The target is the Immunity protein 35 domain-containing protein from Kribbella.

Target sequence: MSVTEARTVLAAWLAQHSVAPDTWTPEALQGWHTSHAEEWIVFTSPGNANRLFLVADSNVFSFAPSELSLAKAVRAAREEGQR

Starting antibody Fv, numbered sequentially along each chain: VH: EVQLVESGGGLVQPGGSLRLSCAASGFTISDYLMNWVRQAPGKGLEWVGEIEKMSSRGTTHYAESVKGRFTISRDDSKNSLYLQMNSLKTEDTAVYYCAREGRVSDFSVGEDLPPVPWGQGTTVTVSS VL: DIVMTQTPLSLSVTPGQPASISCKSSQSLRASNIFTGLNWVLQKPGQSPQRLIYEGSNRLSGVPDRFSGSGSGTDFTLKISRVEAEDVGVYYCMQDLDLDTFGQGTKLEIK

Backbone model:
Amino acid sequence: MSVTEARTVLAAWLAQHSVAPDTWTPEALQGWHTSHAEEWIVFTSPGNANRLFLVADSNVFSFAPSELSLAKAVRAAREEGQR
Amino acid sequence: EVQLVESGGGLVQPGGSLRLSCAASGFTISDYLMNWVRQAPGKGLEWVGEIEKMSSRGTTHYAESVKGRFTISRDDSKNSLYLQMNSLKTEDTAVYYCAREGRVSDFSVGEDLPPVPWGQGTTVTVSS
Amino acid sequence: DIVMTQTPLSLSVTPGQPASISCKSSQSLRASNIFTGLNWVLQKPGQSPQRLIYEGSNRLSGVPDRFSGSGSGTDFTLKISRVEAEDVGVYYCMQDLDLDTFGQGTKLEIK
């Protein structure tokens, strides 16, 4: 999955789970940092690194890296996505 | 207040068994990855094992030094984590701590709980 | 198991002076291009362990900025820019990339 496709998925997810849904568009995510962990694209807000977002296909998960390593989060997200 | 309290330690002979408890308050223990870590007298920290959250099937993993002898479990009705220790050896003598890790979430963008400090631990002494 | 090797195992520092602790892993701790499964943990005398640094270089809330973590791959460093009396204890590196393993610990003392 491309980063562009992942931004679209994440923006829709954030809009659905936010008190300010109109602010979440793929364009709003252009400044976010991205990296890859296995099949997951990892998003980090430039203003708030307290939570990371994992995107693969249509699945989105979030976690606090201060409490859970990325490797463990990917393992947990994969198991949740198989359900 | 988020808190973890270990208990159940004591003196036991080699080959014996003991069950440790870790009571959680301020959060639902089955929602999180939980760890056991130990520290032998005058030694460093050693990871013992983990149990994944219940919605991820509660899979367990163990350090090689304890695999086959120790079992981690949870009791949701008591919001507690357990470490069942069998076939104890003198090298299992240690202070045992439980610790919470974070979780992945599919519904929240800003809900972080404060970090949970490790408890004071519970002491296991394996001696003849 | 990933083996974590710390140096030095003991360190005696004059208050106000810097301290540096090295940690090497037997294999890369890289979880992604910018994330590393390396943590630093402090156990003060008579206390339970507490985490200071996660993902190689990020301080937990309440950790003074005189603590900094750096490094990548297999080589990592914890630095204390100005050691204070409250910093005494044993420092561990810990990997959480593949299960968890701790280094041997570095005892920090004030001389």

All structures and binding effects here are computed rather than measured, and may be mistaken.

The first variant is heavy-chain E52R, in CDR-H2, where the glutamate forms a salt bridge with target R75 but lies near the like charge of target E79. As a result of the substitution, predicted affinity increases. The arginine pairs with E79 and packs against R75 despite their shared charge, while heavy-chain E50 loses its salt bridges to target K72 and R75. The new pairing and packing probably outweigh those costs. This variant becomes the parent, the design on which further substitutions are made.

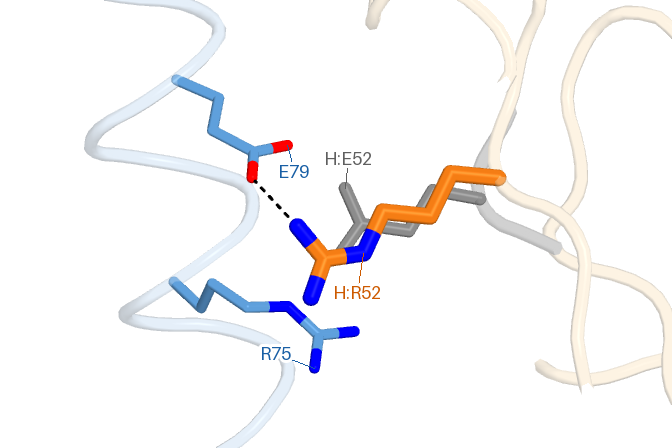
Heavy-chain E52R beside target R75 and E79, with the old side chain gray, the new one orange and target residues blue. In every panel, a dashed line is a polar contact in that particular model; a bond that most other predictions lack is treated as absent in the text.

Heavy-chain G110P replaces a CDR-H3 glycine that has no stable contact with the target. With the parent as reference, modelled affinity increases. The proline lies against target R51, S62, F63 and A64, with a backbone hydrogen bond to R51, and neighboring heavy-chain V109 gains contact with target R51 and F53. A side chain here likely fills empty space and steadies the loop. G110P is carried forward.

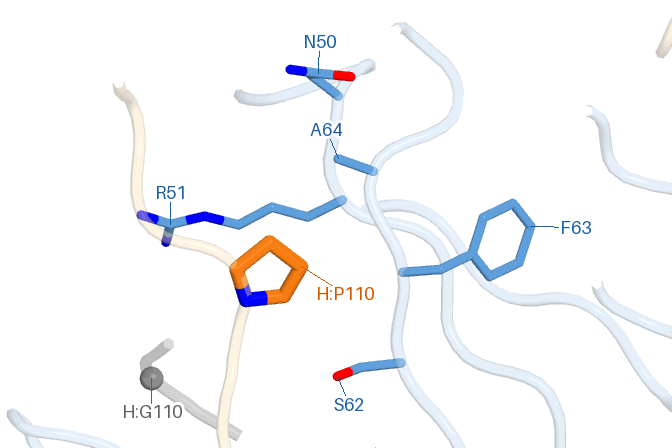
Heavy-chain G110P with target N50, R51, S62, F63 and A64, the old binder overlaid on the new pose.

Heavy-chain V104D changes a CDR-H3 valine nestled among target F61, F63, A73 and A76. The predicted effect on binding is strongly unfavorable. No reliable bound structure emerges, so the aspartate's contacts are unknown. The likely problem is that a carboxylate entering this nonpolar patch must shed its water and finds no compensating charge. The parent keeps its valine.

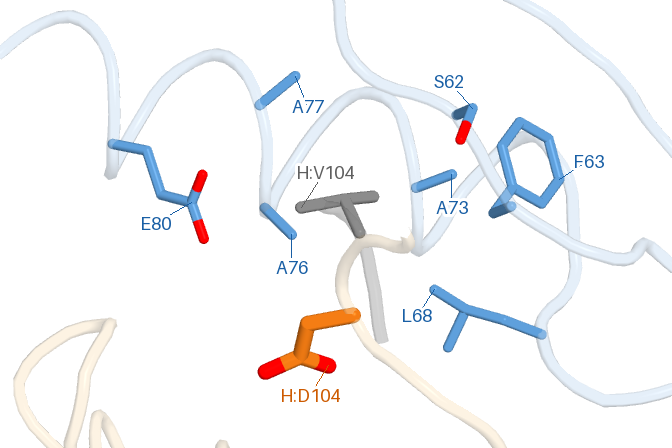
Heavy-chain V104D among target residues including F63, L68, A73 and A76.

Heavy-chain R52Y revisits the arginine that pairs with target E79 and rests on R75. This variant is predicted to engage the target less strongly than the parent does. Tyrosine packs against target A76 and E79, but the salt bridge is gone, as is a hydrogen bond from heavy-chain S56 to E79. Contacts gained elsewhere apparently fail to compensate, which suggests that a positive charge suits this spot. Arginine stays.

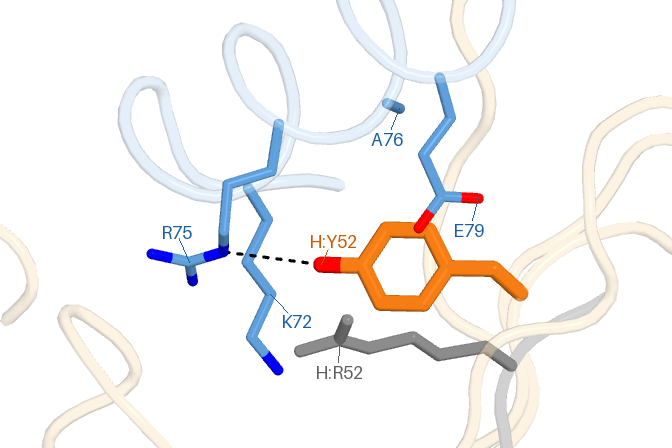
Heavy-chain R52Y with target K72, R75, A76 and E79.

Heavy-chain D106S alters a CDR-H3 residue that touches target F61 and has a backbone hydrogen bond to W13. The variant shows essentially unchanged predicted binding. Serine preserves both contacts, so neither seems to need the negative charge. The parent is retained.

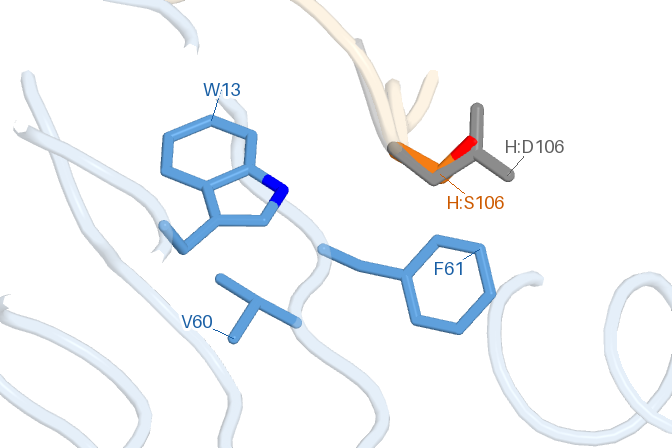
Heavy-chain D106S with target W13, V60 and F61.

Heavy-chain S55R replaces a CDR-H2 serine that only grazes target E80. After the substitution, computed affinity holds. The arginine sits near the like charge of target R83 and forms no salt bridge with E80, a reminder that a nearby acid does not guarantee an ion pair. S55R is not adopted.

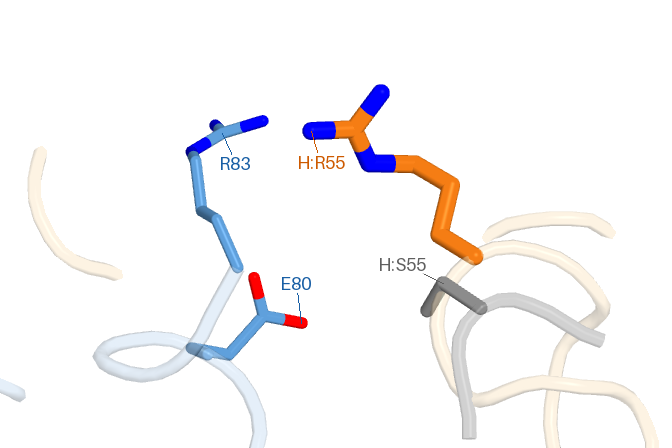
Heavy-chain S55R with target E80 and R83.

Heavy-chain E101D/R103E changes two CDR-H3 residues: E101 forms a salt bridge with target K72, and R103 skims target S62, F63 and L68. Relative to the parent, predicted affinity decreases. The aspartate loses the bridge and only brushes target E67, while the new glutamate stays as peripheral as the arginine was. The shorter acid may be unable to reach K72, although the charge reversal could also contribute. Neither substitution is kept.

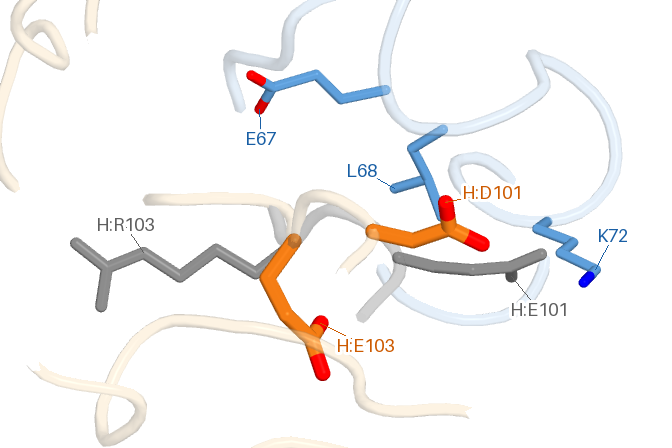
Heavy-chain E101D/R103E with target E67, L68 and K72.

Heavy-chain R103K/V116A involves the same arginine and a CDR-H3 valine in marginal contact with target E67. The computed effect on binding is neutral. Both replacements remain at the fringe of the interface, where there is probably little to gain or lose. The parent stands.

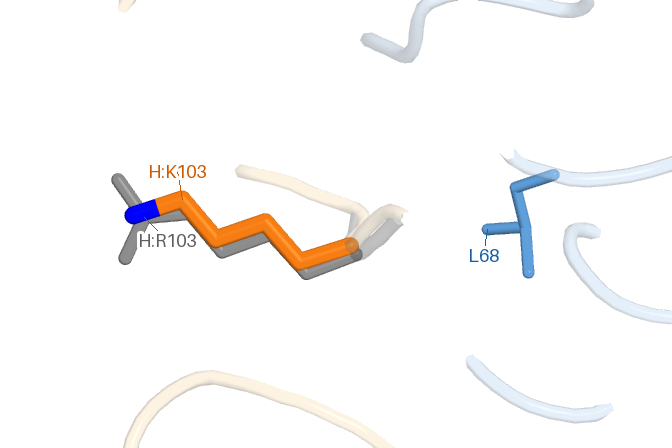
Heavy-chain R103K, from R103K/V116A, beside target L68.

In heavy-chain D106I/P110G, the outgoing aspartate contacts target W13 and F61, and the proline covers target R51 and S62 through A64. The variant is expected to engage the target far less strongly than the parent does. Isoleucine still touches F61, though its backbone hydrogen bond moves to target H17. Glycine scarcely reaches R51, and heavy-chain V109 loses target R51 and F53. Undoing G110P plausibly explains much of the drop, but the isoleucine's share cannot be separated. The pair is set aside.

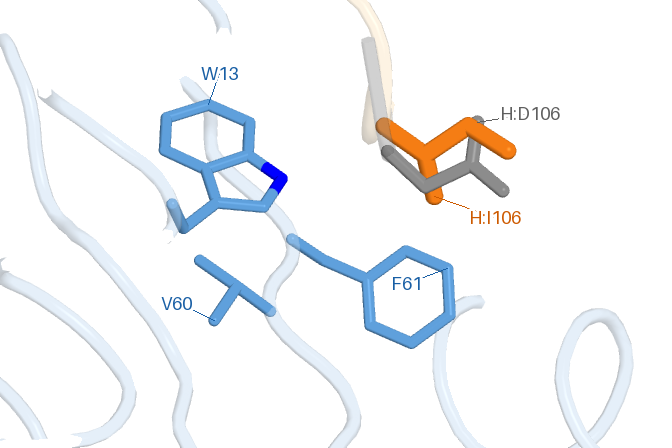
Heavy-chain D106I, from D106I/P110G, with target W13, V60 and F61.

Heavy-chain E101Y/V109W replaces the glutamate paired with target K72 and the valine lying against target W13, R51 and F53. The variant shows reduced binding in the prediction. Tyrosine contacts target L68 and K72 without an ion pair, and tryptophan meets target L14, W24 and F53. Heavy-chain S108 also loses its backbone hydrogen bond to target S62. The missing charge, a loop displaced by extra bulk, or both may be responsible. The parent is unchanged.

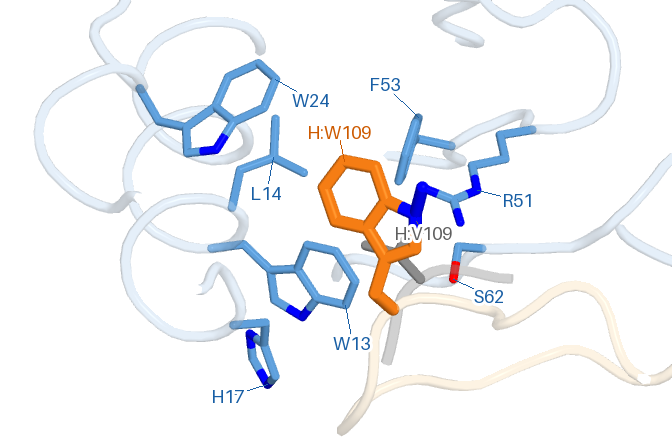
Heavy-chain V109W, from E101Y/V109W, with target residues including W13, L14, W24, R51 and F53.

Heavy-chain K53S/D106S exchanges a CDR-H2 lysine, salt-bridged to target E80, along with the aspartate beside target W13 and F61. As a result of the pair, predicted affinity increases. Heavy-chain S53 makes no lasting contact and S106 keeps the old ones, while heavy-chain S55 gains a hydrogen bond to target E80. Since D106S alone is neutral, K53S appears to make the difference, by itself or in combination, perhaps by freeing E80 for its new partner. Both substitutions enter the parent.

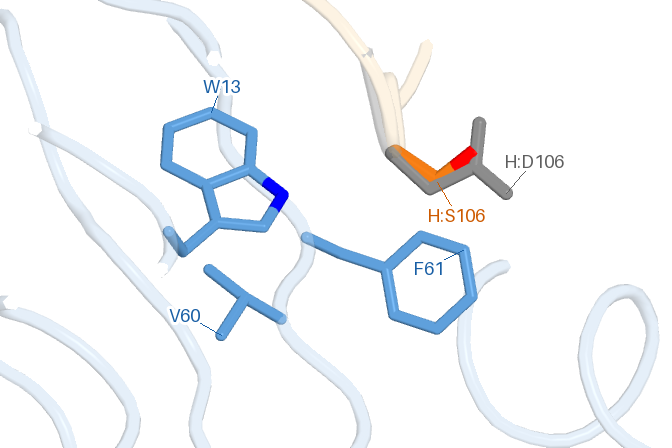
Heavy-chain D106S, from K53S/D106S, with target W13, V60 and F61.

Heavy-chain R100V/S108I changes two polar CDR-H3 residues: the arginine pairs with target E67, and the serine has a backbone hydrogen bond to target S62. Against the new parent, modelled affinity decreases sharply. Valine makes no steady contact, and isoleucine packs against target W13 and H17. Heavy-chain V109 loses target W13 and F53, and heavy-chain D112 ends up near the like charge of E67. A lost salt bridge and a rearranged loop are both plausible causes, and the variant is dropped.

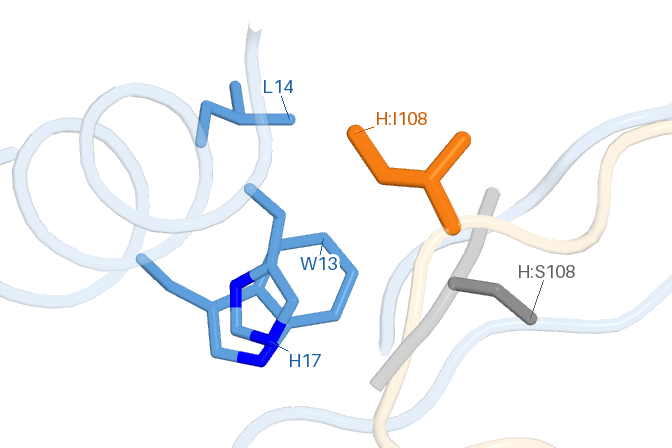
Heavy-chain S108I, from R100V/S108I, with target W13, L14 and H17.

Light-chain F35L, in CDR-L1, replaces a ring resting on target V42, L52 and L70. The predicted effect on binding is negligible. Leucine keeps only the L70 contact, so a smaller hydrophobic group seems sufficient here. The parent retains phenylalanine.

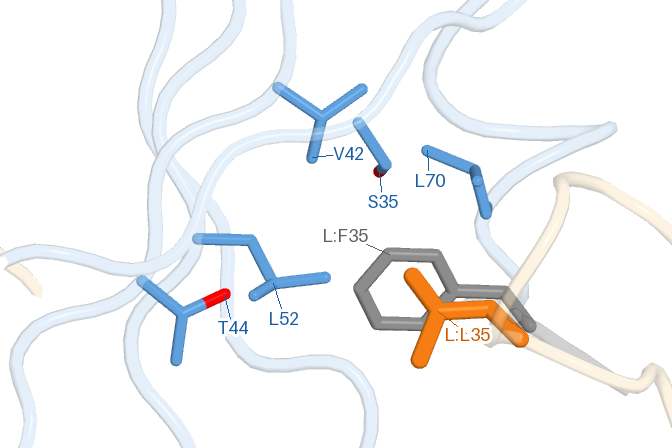
Light-chain F35L with target S35, V42, T44, L52 and L70.

Heavy-chain R103K now appears alone, at the arginine that skims target S62, F63 and L68. The variant is predicted to engage the target about as strongly as the parent does. Lysine makes the same glancing contacts, suggesting that either basic residue serves. It is not carried forward.

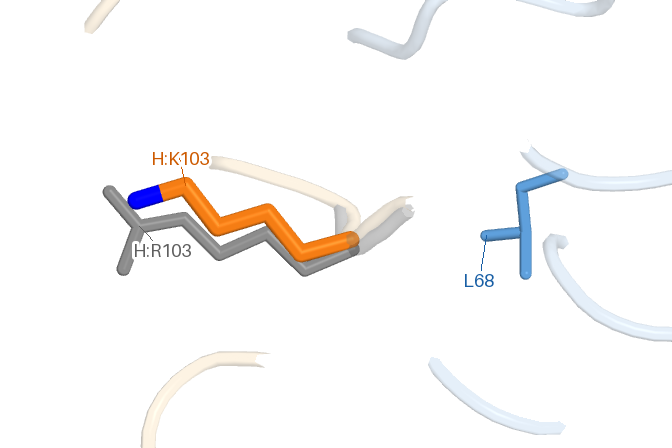
Heavy-chain R103K beside target L68.

Light-chain L99F changes a CDR-L3 leucine with a backbone hydrogen bond to target K72. The variant shows about the same computed binding. The bond persists, as is reasonable for an interaction that does not use the binder's side chain. Leucine remains.

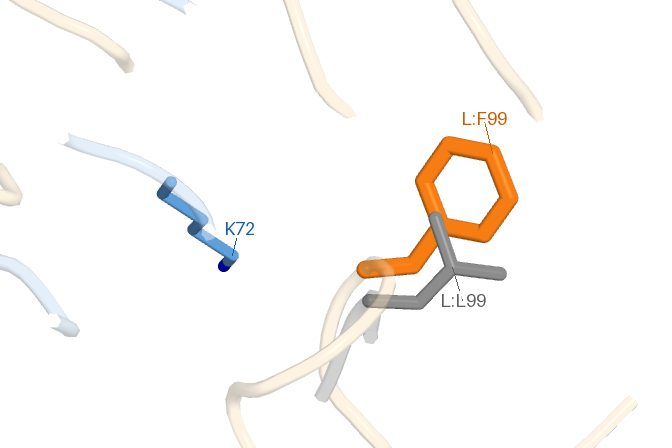
Light-chain L99F beside target K72.

Heavy-chain P110I replaces the proline that lies against target R51, S62, F63 and A64. With this substitution, predicted affinity holds. Isoleucine packs against S62 and F63, and the backbone hydrogen bond shifts from R51 to S62. Heavy-chain E111 gains a salt bridge to target R51. The position thus seems to reward a nonpolar residue less flexible than glycine, without requiring a ring. The parent keeps proline.

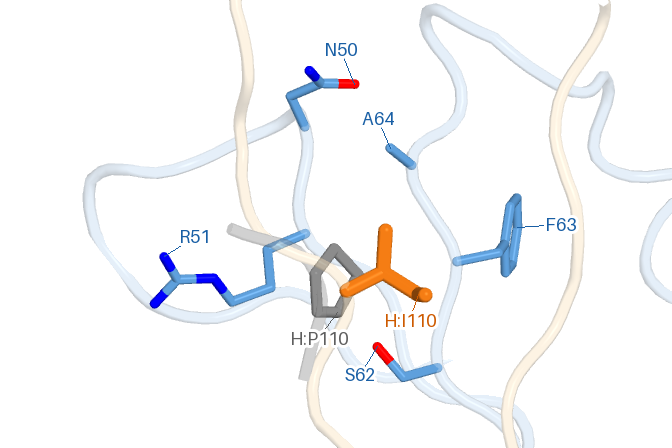
Heavy-chain P110I with target N50, R51, S62, F63 and A64.

Heavy-chain L33I alters a CDR-H1 leucine packed against target K72. Compared with the parent, modelled affinity is maintained. Isoleucine makes only faint contact with target L68, K72 and R75, so the leucine's packing probably contributes little. L33I is left out.

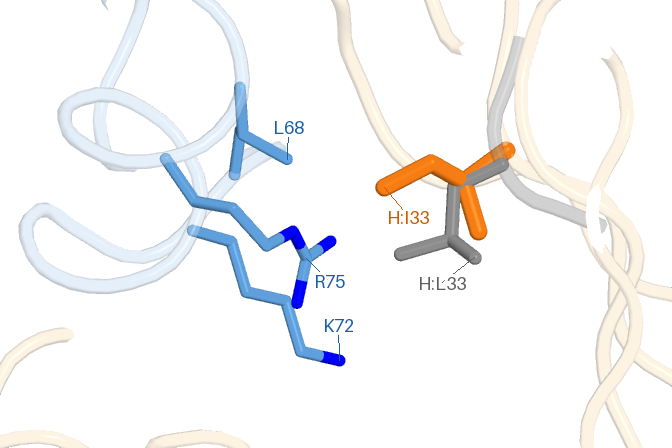
Heavy-chain L33I with target L68, K72 and R75.

Heavy-chain S105L changes a CDR-H3 serine whose backbone is hydrogen-bonded to that of target S62. The expected effect on binding is neutral. Leucine preserves the bond, presumably because it depends on the path of the main chain. The parent stays as it is.

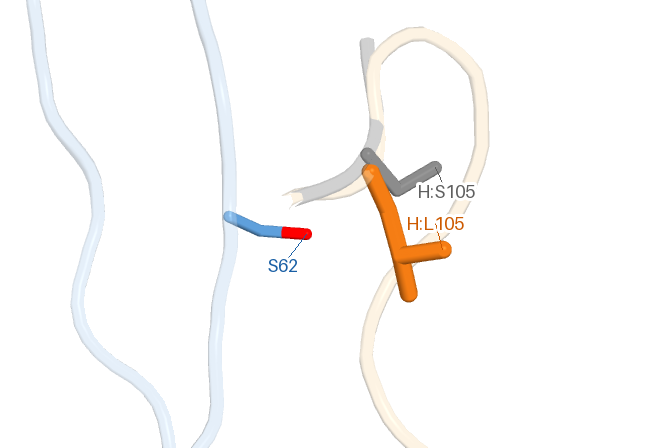
Heavy-chain S105L beside target S62.

The best design overall carries heavy-chain E52R/K53S/D106S/G110P and an unaltered light chain. It is predicted to bind far better than the starting antibody, and its interface is modelled with confidence.

Final sequence: VH: EVQLVESGGGLVQPGGSLRLSCAASGFTISDYLMNWVRQAPGKGLEWVGEIRSMSSRGTTHYAESVKGRFTISRDDSKNSLYLQMNSLKTEDTAVYYCAREGRVSSFSVPEDLPPVPWGQGTTVTVSS VL: DIVMTQTPLSLSVTPGQPASISCKSSQSLRASNIFTGLNWVLQKPGQSPQRLIYEGSNRLSGVPDRFSGSGSGTDFTLKISRVEAEDVGVYYCMQDLDLDTFGQGTKLEIK

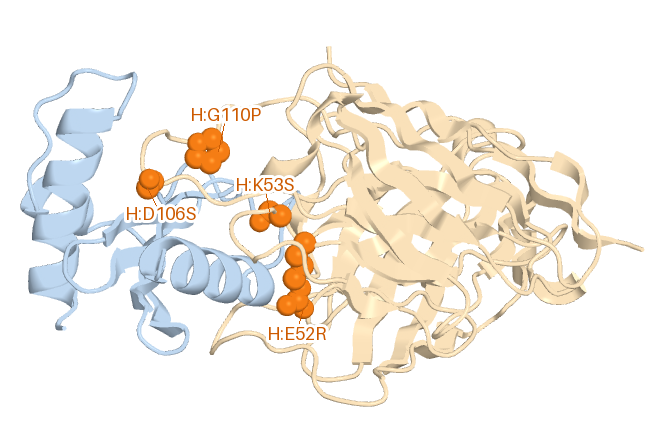
The final complex, with the target pale blue, the binder pale orange and side chains that differ from the start as orange spheres.

The predictions favor an interface built around heavy-chain CDR-H3, with compact nonpolar side chains at its core. Heavy-chain V104 occupies the patch formed by target F61, F63, A73 and A76, and heavy-chain V109 meets target W13, R51 and F53. Proline or isoleucine at heavy-chain 110 covers target S62 and F63. Backbone hydrogen bonds to target S62 and E67 tie the loop down, and heavy-chain R100 and E101 pair with target E67 and K72. The case for heavy-chain R100, E101, S108 and V109 is less certain, since each is changed only in a double substitution.

In heavy-chain CDR-H2, arginine is preferred to glutamate or tyrosine at 52, although the final model shows its packing on target R75 without the E79 salt bridge. Serine is favored over lysine at heavy-chain 53, at least alongside S106. The light chain supplies a hydrophobic residue at 35, phenylalanine or leucine, against target L70, and light-chain D100 adds a salt bridge to target K72 that no variant tests. Heavy-chain 33, 55 and 105 and light-chain 99 accept the substitutions tried without predicted benefit.

The predictions argue most clearly against aspartate at heavy-chain 104 and glycine at heavy-chain 110. They also discourage combinations that break the CDR-H3 salt bridges while placing larger side chains at heavy-chain 108 or 109.